# A nanobody against a Nitrospira PilZ domain-containing protein

The surface covered by the nanobody lay across several β-strands and adjoining loops of a PilZ domain-containing protein from Nitrospira. It mixed exposed hydrophobic side chains with an arginine and several acidic residues.

The target sequence, possibly one domain of the protein: MVPMAHGRNVSRVTVTADVILFSILTRESAEGTLVDISRKGVRLTTDQSFRRDQKLALNLTLPWDKPPIDVLLAAVKWARGNQIGVEFIDLEEDNQVLLNTFLQSCGKL

The starting nanobody: QVQLQESGGGLVQAGGSLRLSCAASGTISRINIRGWYRQAPGKEREFVATITRSGIANYADSVKGRFTISRDNAKNTVYLQMNSLKPEDTAVYYCAVIDFGSLWGGRFKDYWGQGTQVTVSS

This is the structural model for those sequences.
């Protein structure tokens, strides 16, 4: 069993989960699928095109029995084909606790 | 339902200032984003500014340095301070709310005000 973190570094957890994306600029929503997630961001697939530095809100429905995680503000860091990397900017305390708990449950393997 | 009421629009000369207000009533979840968008005649509605519940702001490039969005949680009100106004800022300004509380099995709730006219004369 290989830990998800190596030393002091936290690596990404591979997970398939539903994401709702909301573009702050256009006020359009889109659906996506998580590929991986860390405490700092997500990589996901989506049919909609996004640009670097585009601002989003995110709703992440992780594969467990707890409420979805809401990210109030995030930025697209890269886009390649139908994949984007998104960095969290505003993740409120309650949602940060949920995310940390999920990651911890995966990283203990 | 959420009701949004904009105020503070009007006629101002270029270089002047206006402060828009948007009071919200009704049920909004504790997790929301408030914002301002504008629409000039014959143009599409465009993003101006948003502010998260925790106070992090995001601005369109065309208004950065001139406009400031803020919020007063006690009054359930957001403000848009508009300085150094230009004729190009002439538009109807709309207050908006994105309400995440409805997302647990669905989509964002997206609420709009009726708009307030801002006219900047040269």
């Amino acid at each position: 069993m290989v830990p998800m973190a190596h030393g002091r570094n936290v690596s990404r957890v591979t997970v398939t989960a539903d994401v709702i994306l909301f573009s702050i600029l256009t006020r359009e929503s889109a659906e996506g699928t998580l590929v991986d997630i860390s405490r700092k961001g997500v990589r996901l697939t989506t049919d909609q095109s996004f640009r670097r530095d585009q601002k989003l809100a995110l709703n992440l429905t992780l594969p467990w029995d707890k409420p979805p995680i809401d990210v109030l503000l995030a930025a697209v860091k890269w886009a390649r084909g139908n994949q984007i990397g998104v960095e969290f900017i505003d993740l409120e305390e309650d949602n940060q606790v949920l995310l940390n708990t999920f990651l911890q449950s995966c990283g203990k393997l | 339902q959420v009701q949004l009421q904009e105020s503070g629009g009007g006629l101002v000369q270029a270089g002047g200032s206006l402060r828009l207000s948007c009071a919200a009533s009704g049920t909004i979840s504790r997790i929301n984003i408030r914002g301002w968008y504008r629409q000039a005649p014959g143009k599409e509605r465009e993003f101006v500014a948003t502010i998260t519940r925790s106070g992090i702001a995001n601005y369109a490039d065309s208004v950065k340095g001139r406009f400031t969005i803020s919020r007063d949680n006690a009054k359930n009100t957001v403000y848009l301070q508009m300085n150094s106004l230009k004729p190009e800022d002439t538009a109807v300004y709309y207050c908006a709310v994105i309400d995440f509380g409805s997302l647990w099995g669905g989509r964002f709730k997206d609420y709009w005000g009726q708009g307030t006219q801002v006219t900047v004369s040269s």

Numbering is sequential along each chain and follows no antibody scheme. The binder's framework met target Ile24, Leu25 and Arg27, its CDR1 and CDR2 covered Asp70, Leu72, Asp90 and Glu92, and its CDR3 reached across Ile20, Phe22 and Ala57. All structures and outcomes here were computed, and experiments might show something different.

## R30N/I31E

In CDR1, Arg30 grazed target Asp94, while Ile31 rested on target Asp70 and Leu72. The variant was predicted to preserve affinity, and the starting design remained the running best. Asn30 made no steady contact and Glu31 sat near the like-charged Asp70, suggesting a fairly forgiving edge of the interface.

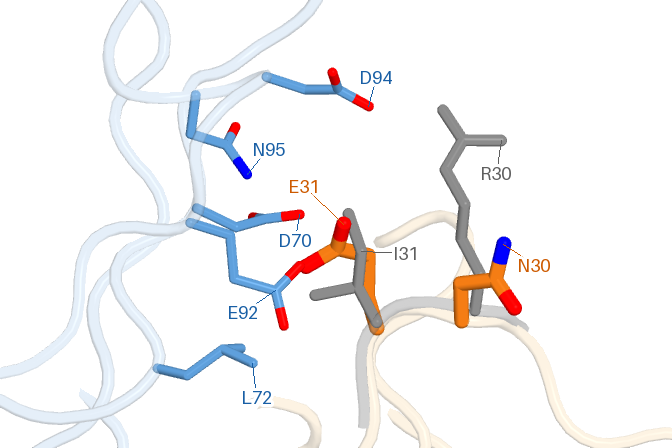
R30N/I31E near target Asp70, Leu72 and Asp94, with old side chains gray, new ones orange and target residues blue. Throughout, dashed lines are the polar contacts of just the one model drawn; a bond that most other predictions lack is treated as absent in the text.

## T52R/L103N

Thr52 in CDR2 lay against target Leu72 and Asp90, hydrogen-bonding to the latter; Leu103 in CDR3 had no steady partner. In the prediction, this variant performed far worse than the running best and was dropped. It could not be placed reliably, so crowding by the long arginine is only a guess.

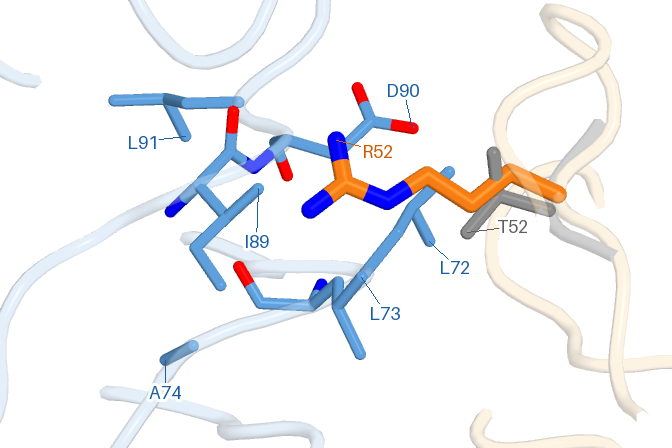
T52R laid onto the earlier pose, beside target Leu72, Ile89 and Asp90.

## I31V/I56L

Binder Ile31 touched target Asp70 and Leu72, and Ile56 in CDR2 touched target Asp90. Introducing both substitutions gave looser predicted binding, and neither was kept. Val31 lost Leu72 while Leu56 retained Asp90, but either change in shape could have been responsible.

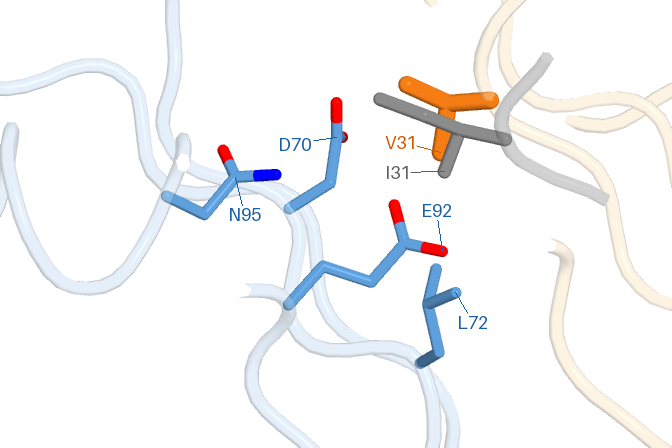
I31V beside target Asp70 and Leu72.

## A96Q/F100R

In CDR3, Ala96 brushed target Arg27, and Phe100 covered target Ala57, Asp70 and Leu72. The variant was expected to bind far more weakly than the running best and was discarded. No reliable pose emerged; a charge on that largely nonpolar patch may have been costly, although Gln96 could also have contributed.

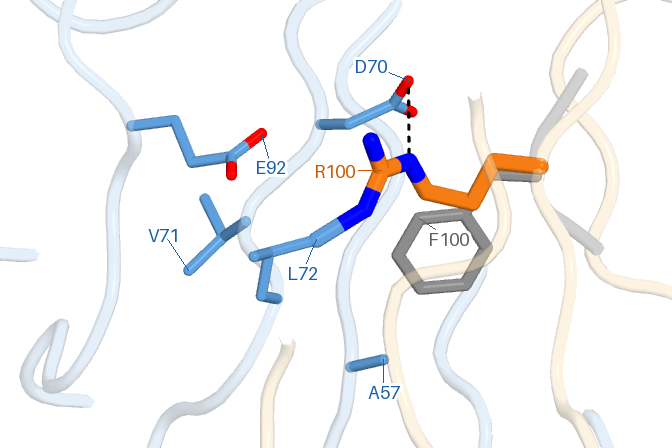
F100R near target Ala57, Asp70 and Leu72.

## V97D

Val97 in CDR3 made only glancing contact with target Arg27. Upon V97D, the modelled complex formed far more readily, and this became the running best. The backbone of Asp97 hydrogen-bonded to Arg27, and its negative charge plausibly suited that neighbourhood. Binder Phe100 also traded target Leu72 for Leu58 and Asn59, so repacking may have mattered.

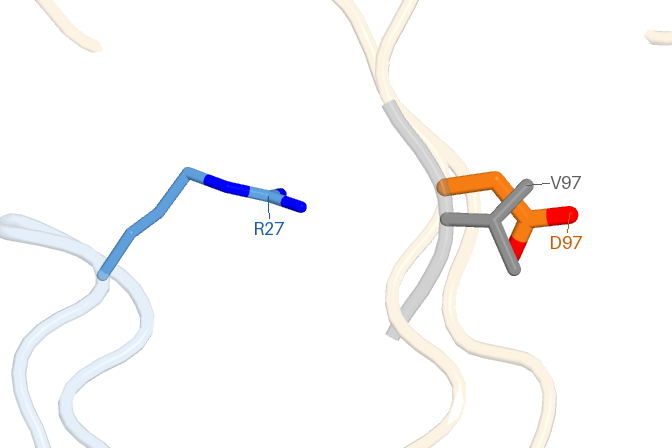
V97D beside target Arg27.

## L103W

Binder Leu103 now skimmed target Ile20 and Ser29. L103W was computed to be affinity-preserving and was not retained. Trp103 settled against Ile20, but binder Phe100 lost target Leu58 and Asn59, so gains and losses perhaps cancelled.

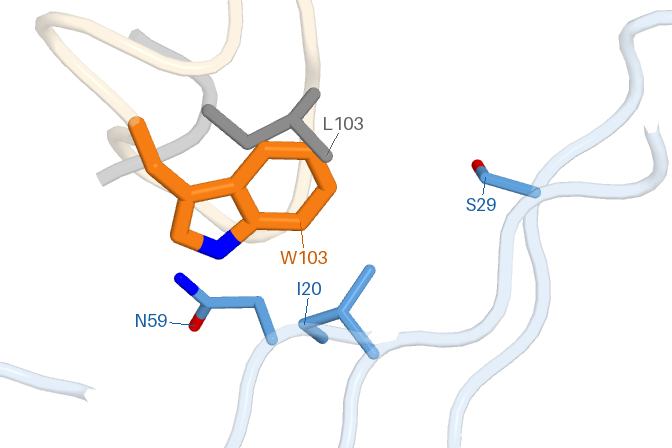
L103W near target Ile20, Ser29 and Asn59.

## S54H/A96E

Ser54 in CDR2 hydrogen-bonded to target Asp90, and binder Ala96 just reached target Arg27. The modelled variant performed far worse than the running best and was dropped. His54 kept the bond and Glu96 gained a salt bridge to Arg27, but binder Tyr37 and Asp97 lost their hydrogen bonds to that arginine. The new partner may have displaced better ones.

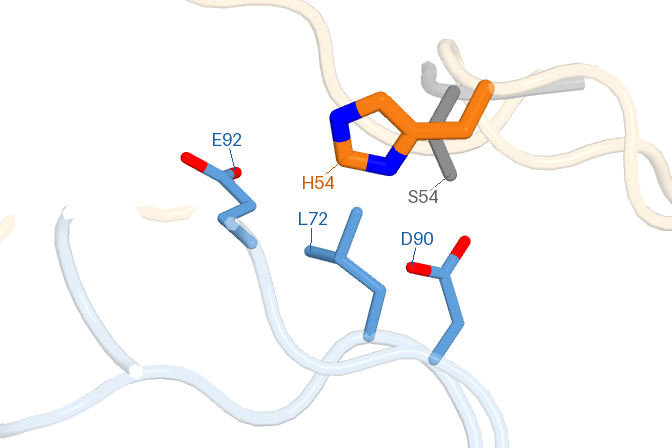
S54H beside target Asp90 and Glu92.

## S54G/L103V

These substitutions removed the binder's Ser54 side chain, bonded to target Asp90, and shortened its Leu103, which grazed target Ile20 and Ser29. Introducing them gave tighter predicted binding and a new running best. Gly54 scarcely touched the target and Val103 had no steady contact, although binder Asn32 gained target Leu72. The contacts explained little; glycine may have eased the CDR2 turn.

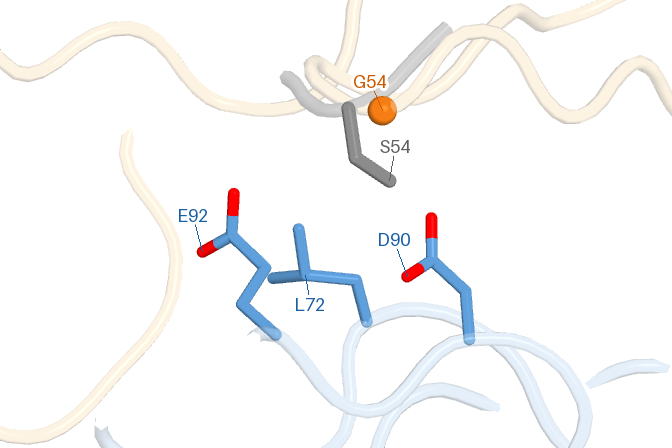
S54G near target Leu72, Asp90 and Glu92.

## I31L/D97V

Neither Ile31 nor Asp97 of the binder held a steady target contact in this running best. The variant was expected to bind far more weakly and was set aside. Leu31 reached target Asp70, Val97 brushed target Arg27, and binder Asn32 lost target Leu72. Undoing V97D probably hurt, but its effect could not be separated from the leucine's.

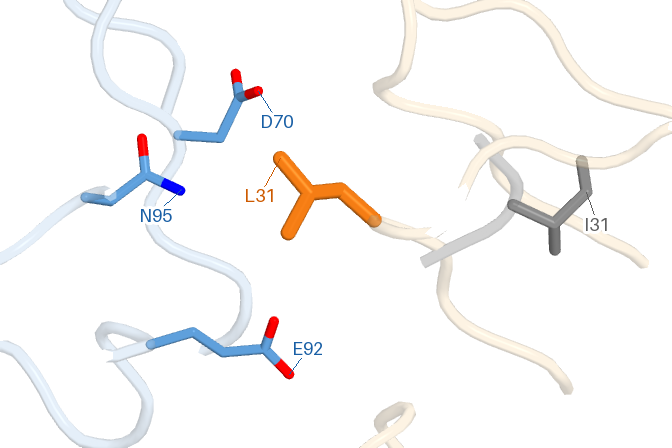
I31L near target Asp70, with the old binder laid onto the new pose.

## S102Q/G106R

In CDR3, Ser102 hydrogen-bonded to target Asp70 through both backbone and side chain, while Gly106 skimmed target Ile20 and Asn59. Upon substitution, the modelled complex formed about as readily, leaving the running best unchanged. Gln102 lost those bonds, and a salt bridge from Arg106 to target Glu31 may have compensated.

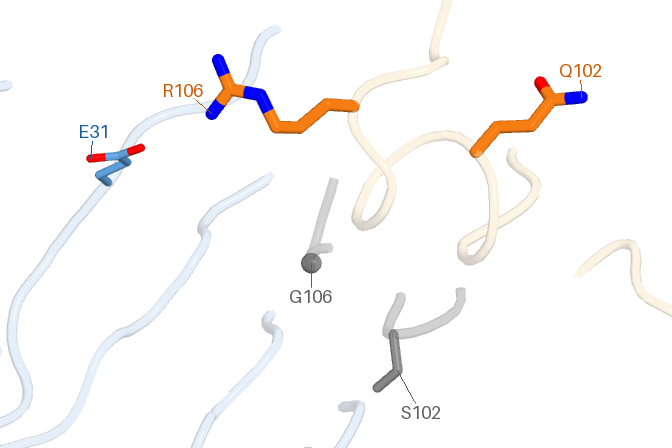
S102Q/G106R and target Glu31, with the old binder laid onto the new pose.

## T52I/G54S

Binder Thr52 touched target Leu72 and hydrogen-bonded to Asp90; binder Gly54 grazed target Asp90 and Glu92. The variant was predicted to lower affinity sharply and was discarded. Ile52 kept the packing but lacked the hydrogen bond, while Ser54 regained its own to Asp90. A hydroxyl therefore seemed more useful at position 52 than at 54.

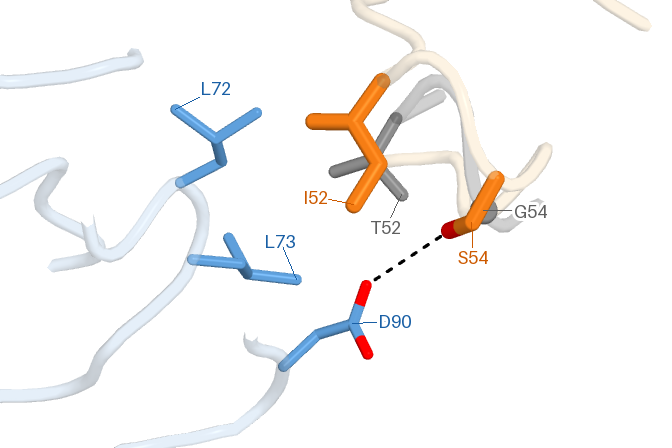
T52I/G54S beside target Leu72, Leu73 and Asp90.

## N58R

Asn58 in CDR2 lay against target Lys55. N58R was computed to perform far worse than the running best and was dropped. There was no dependable pose to inspect, but a larger, positive side chain beside a lysine could bring both crowding and repulsion.

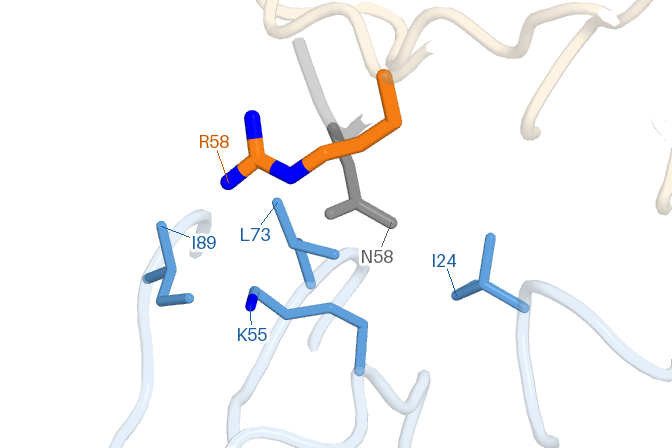
N58R near target Ile24, Lys55 and Leu73.

## I56L

Binder Ile56 rested on target Leu73 and Asp90. Introducing leucine gave much looser predicted binding, so isoleucine stayed. Leu56 held only Leu73, and binder Asn58 lost target Lys55. With size and hydrophobicity unchanged, the position of the branch probably mattered.

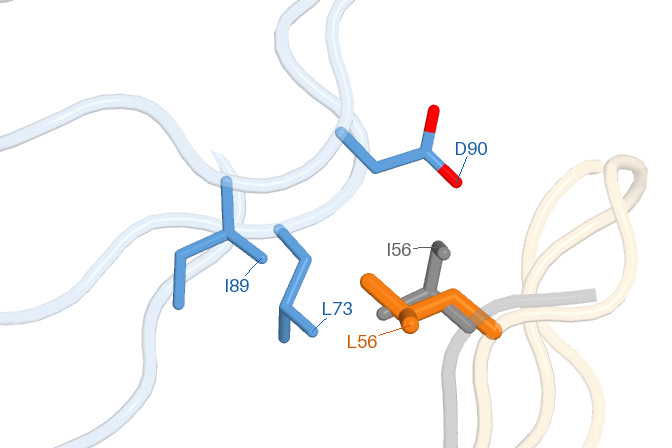
I56L beside target Leu73, Ile89 and Asp90.

## F100Y/D110E

In CDR3, Phe100 contacted target Phe22, Ala57, Leu58 and Asn59, while Asp110 lay against target Arg27 in a salt bridge. The variant was expected to bind more weakly than the running best and was not kept. Of the ring's old partners Tyr100 retained only Ala57, adding contact with target Leu72 and a hydrogen bond to its backbone. Glu110 kept the bridge without the packing, so either larger residue may have fitted less well.

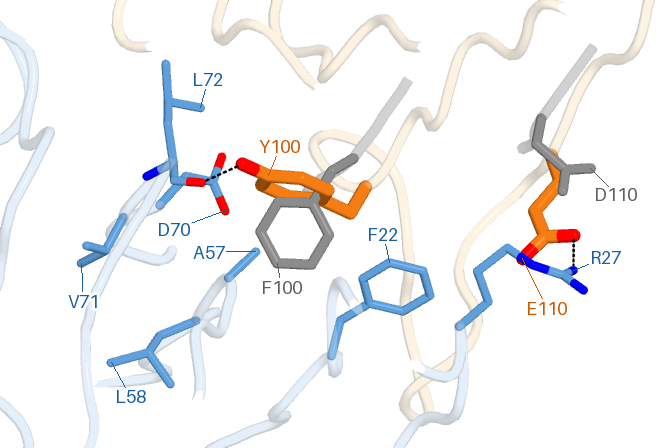
F100Y/D110E with target Phe22, Arg27, Ala57 and Leu72.

## I33V/F100V

Ile33 in CDR1 lightly touched target Ile24, Ala57 and Leu72, and binder Phe100 still covered target Phe22 and Ala57 through Asn59. Upon substitution, the modelled complex formed more readily, giving a new running best. Both valines met Leu72; Val100 also touched target Ala57 and Asp70, and its backbone hydrogen-bonded to Asn59. Smaller side chains may have let the loops settle closer, though neither was tested alone.

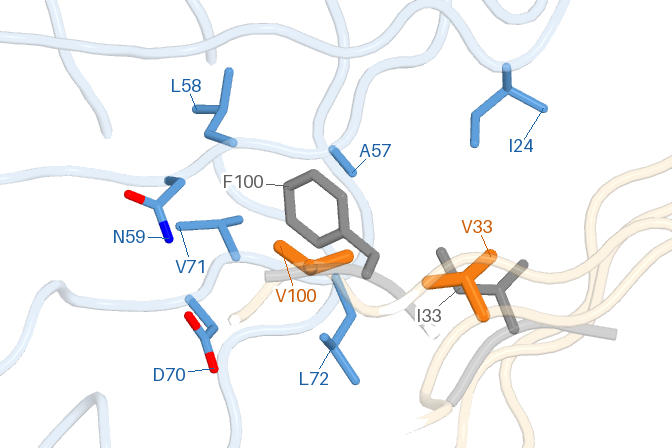
I33V/F100V with target Ala57, Asn59, Asp70 and Leu72.

## I31L

Binder Ile31 had no steady partner on the target. I31L was predicted to be strongly affinity-lowering and was dropped. Leu31 reached target Asp70 and Leu72, but binder Asn32 lost Leu72, and binder Val100 lost target Ala57 and its bond to Asn59. Leucine apparently gained contacts at its neighbours' expense.

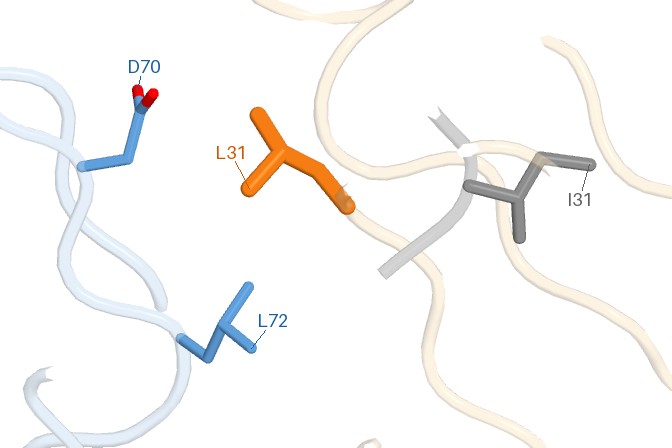
I31L beside target Asp70 and Leu72.

## G101D

Gly101 in CDR3 brushed target Asn59 and Asp70. In the prediction, G101D performed worse than the running best, and glycine stayed. Asp101 found no steady partner, and binder Val100 lost target Ala57. Repulsion from Asp70 or reduced backbone freedom could explain the result.

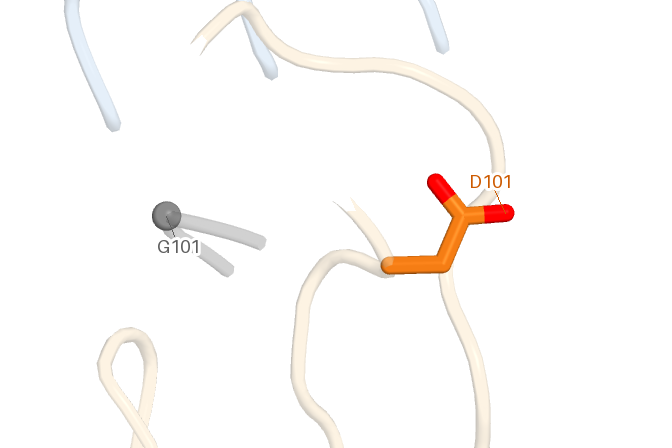
G101D with the old binder laid onto the new pose and no target residue near enough to draw.

## I31L/I98L

Binder Ile31 lacked a steady contact, while Ile98 in CDR3 rested on target Phe22. Introducing both leucines gave much looser predicted binding, and neither was kept. The pose shifted, with Leu31 on target Asp70 and Leu72, Leu98 on target Arg27, and binder Tyr37 no longer hydrogen-bonded to that arginine. Since I31L was damaging alone, the share due to I98L remained unclear.

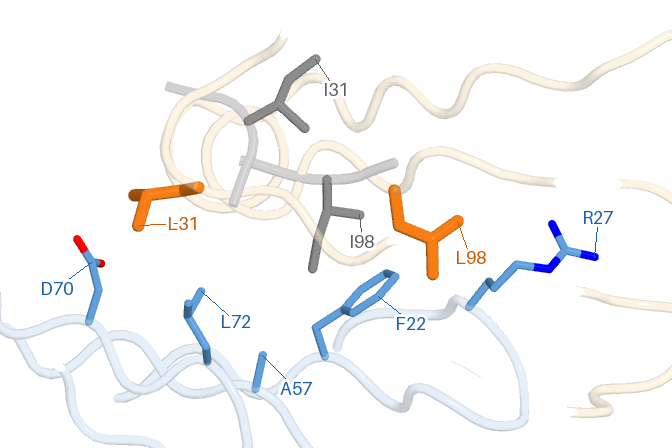
I31L/I98L with target Phe22, Arg27, Asp70 and Leu72.

## I33V/S54G/V97D/F100V/L103V

The best design overall carried these five substitutions and was predicted to bind far better than the start, with a confidently modelled interface.

Its sequence: QVQLQESGGGLVQAGGSLRLSCAASGTISRINVRGWYRQAPGKEREFVATITRGGIANYADSVKGRFTISRDNAKNTVYLQMNSLKPEDTAVYYCADIDVGSVWGGRFKDYWGQGTQVTVSS

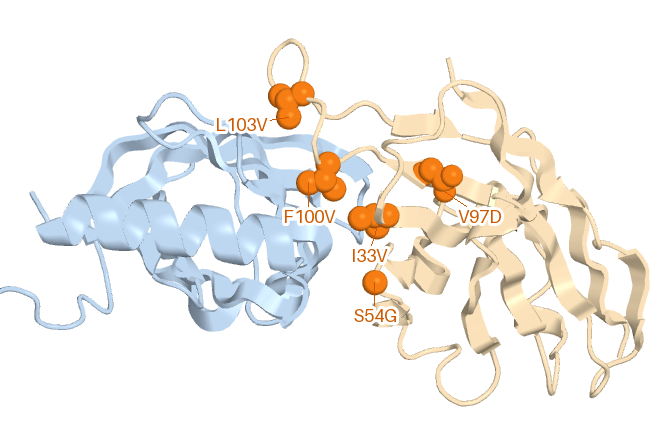
The final complex, with the target pale blue, the binder pale orange and substituted side chains as orange spheres.

The predictions favored a binder that surrounded target Arg27 with Tyr37, Trp112 and aspartates at 97 and 110; V97D was the only gain isolated to one substitution. Hydrophobic binder residues covered the nonpolar surface, with Phe47 on target Ile24 and Leu25, and Ile98 and Phe108 on target Phe22. In CDR2, the favored arrangement set the Thr52 hydroxyl and β-branched Ile56 against target Asp90, with Arg53 pairing with target Glu92. Smaller residues were favored in pairs: valines at binder positions 33 and 100 over target Leu72, and Gly54 with Val103.

The predictions disfavored leucine at binder positions 31 or 56, arginine at 58 and aspartate at 101. Paired substitutions also argued, less directly, against replacing Thr52, lengthening Ala96, or putting arginine or tyrosine at 100. An added contact or salt bridge was often no improvement when it cost existing hydrogen bonds to target Arg27 or Asn59.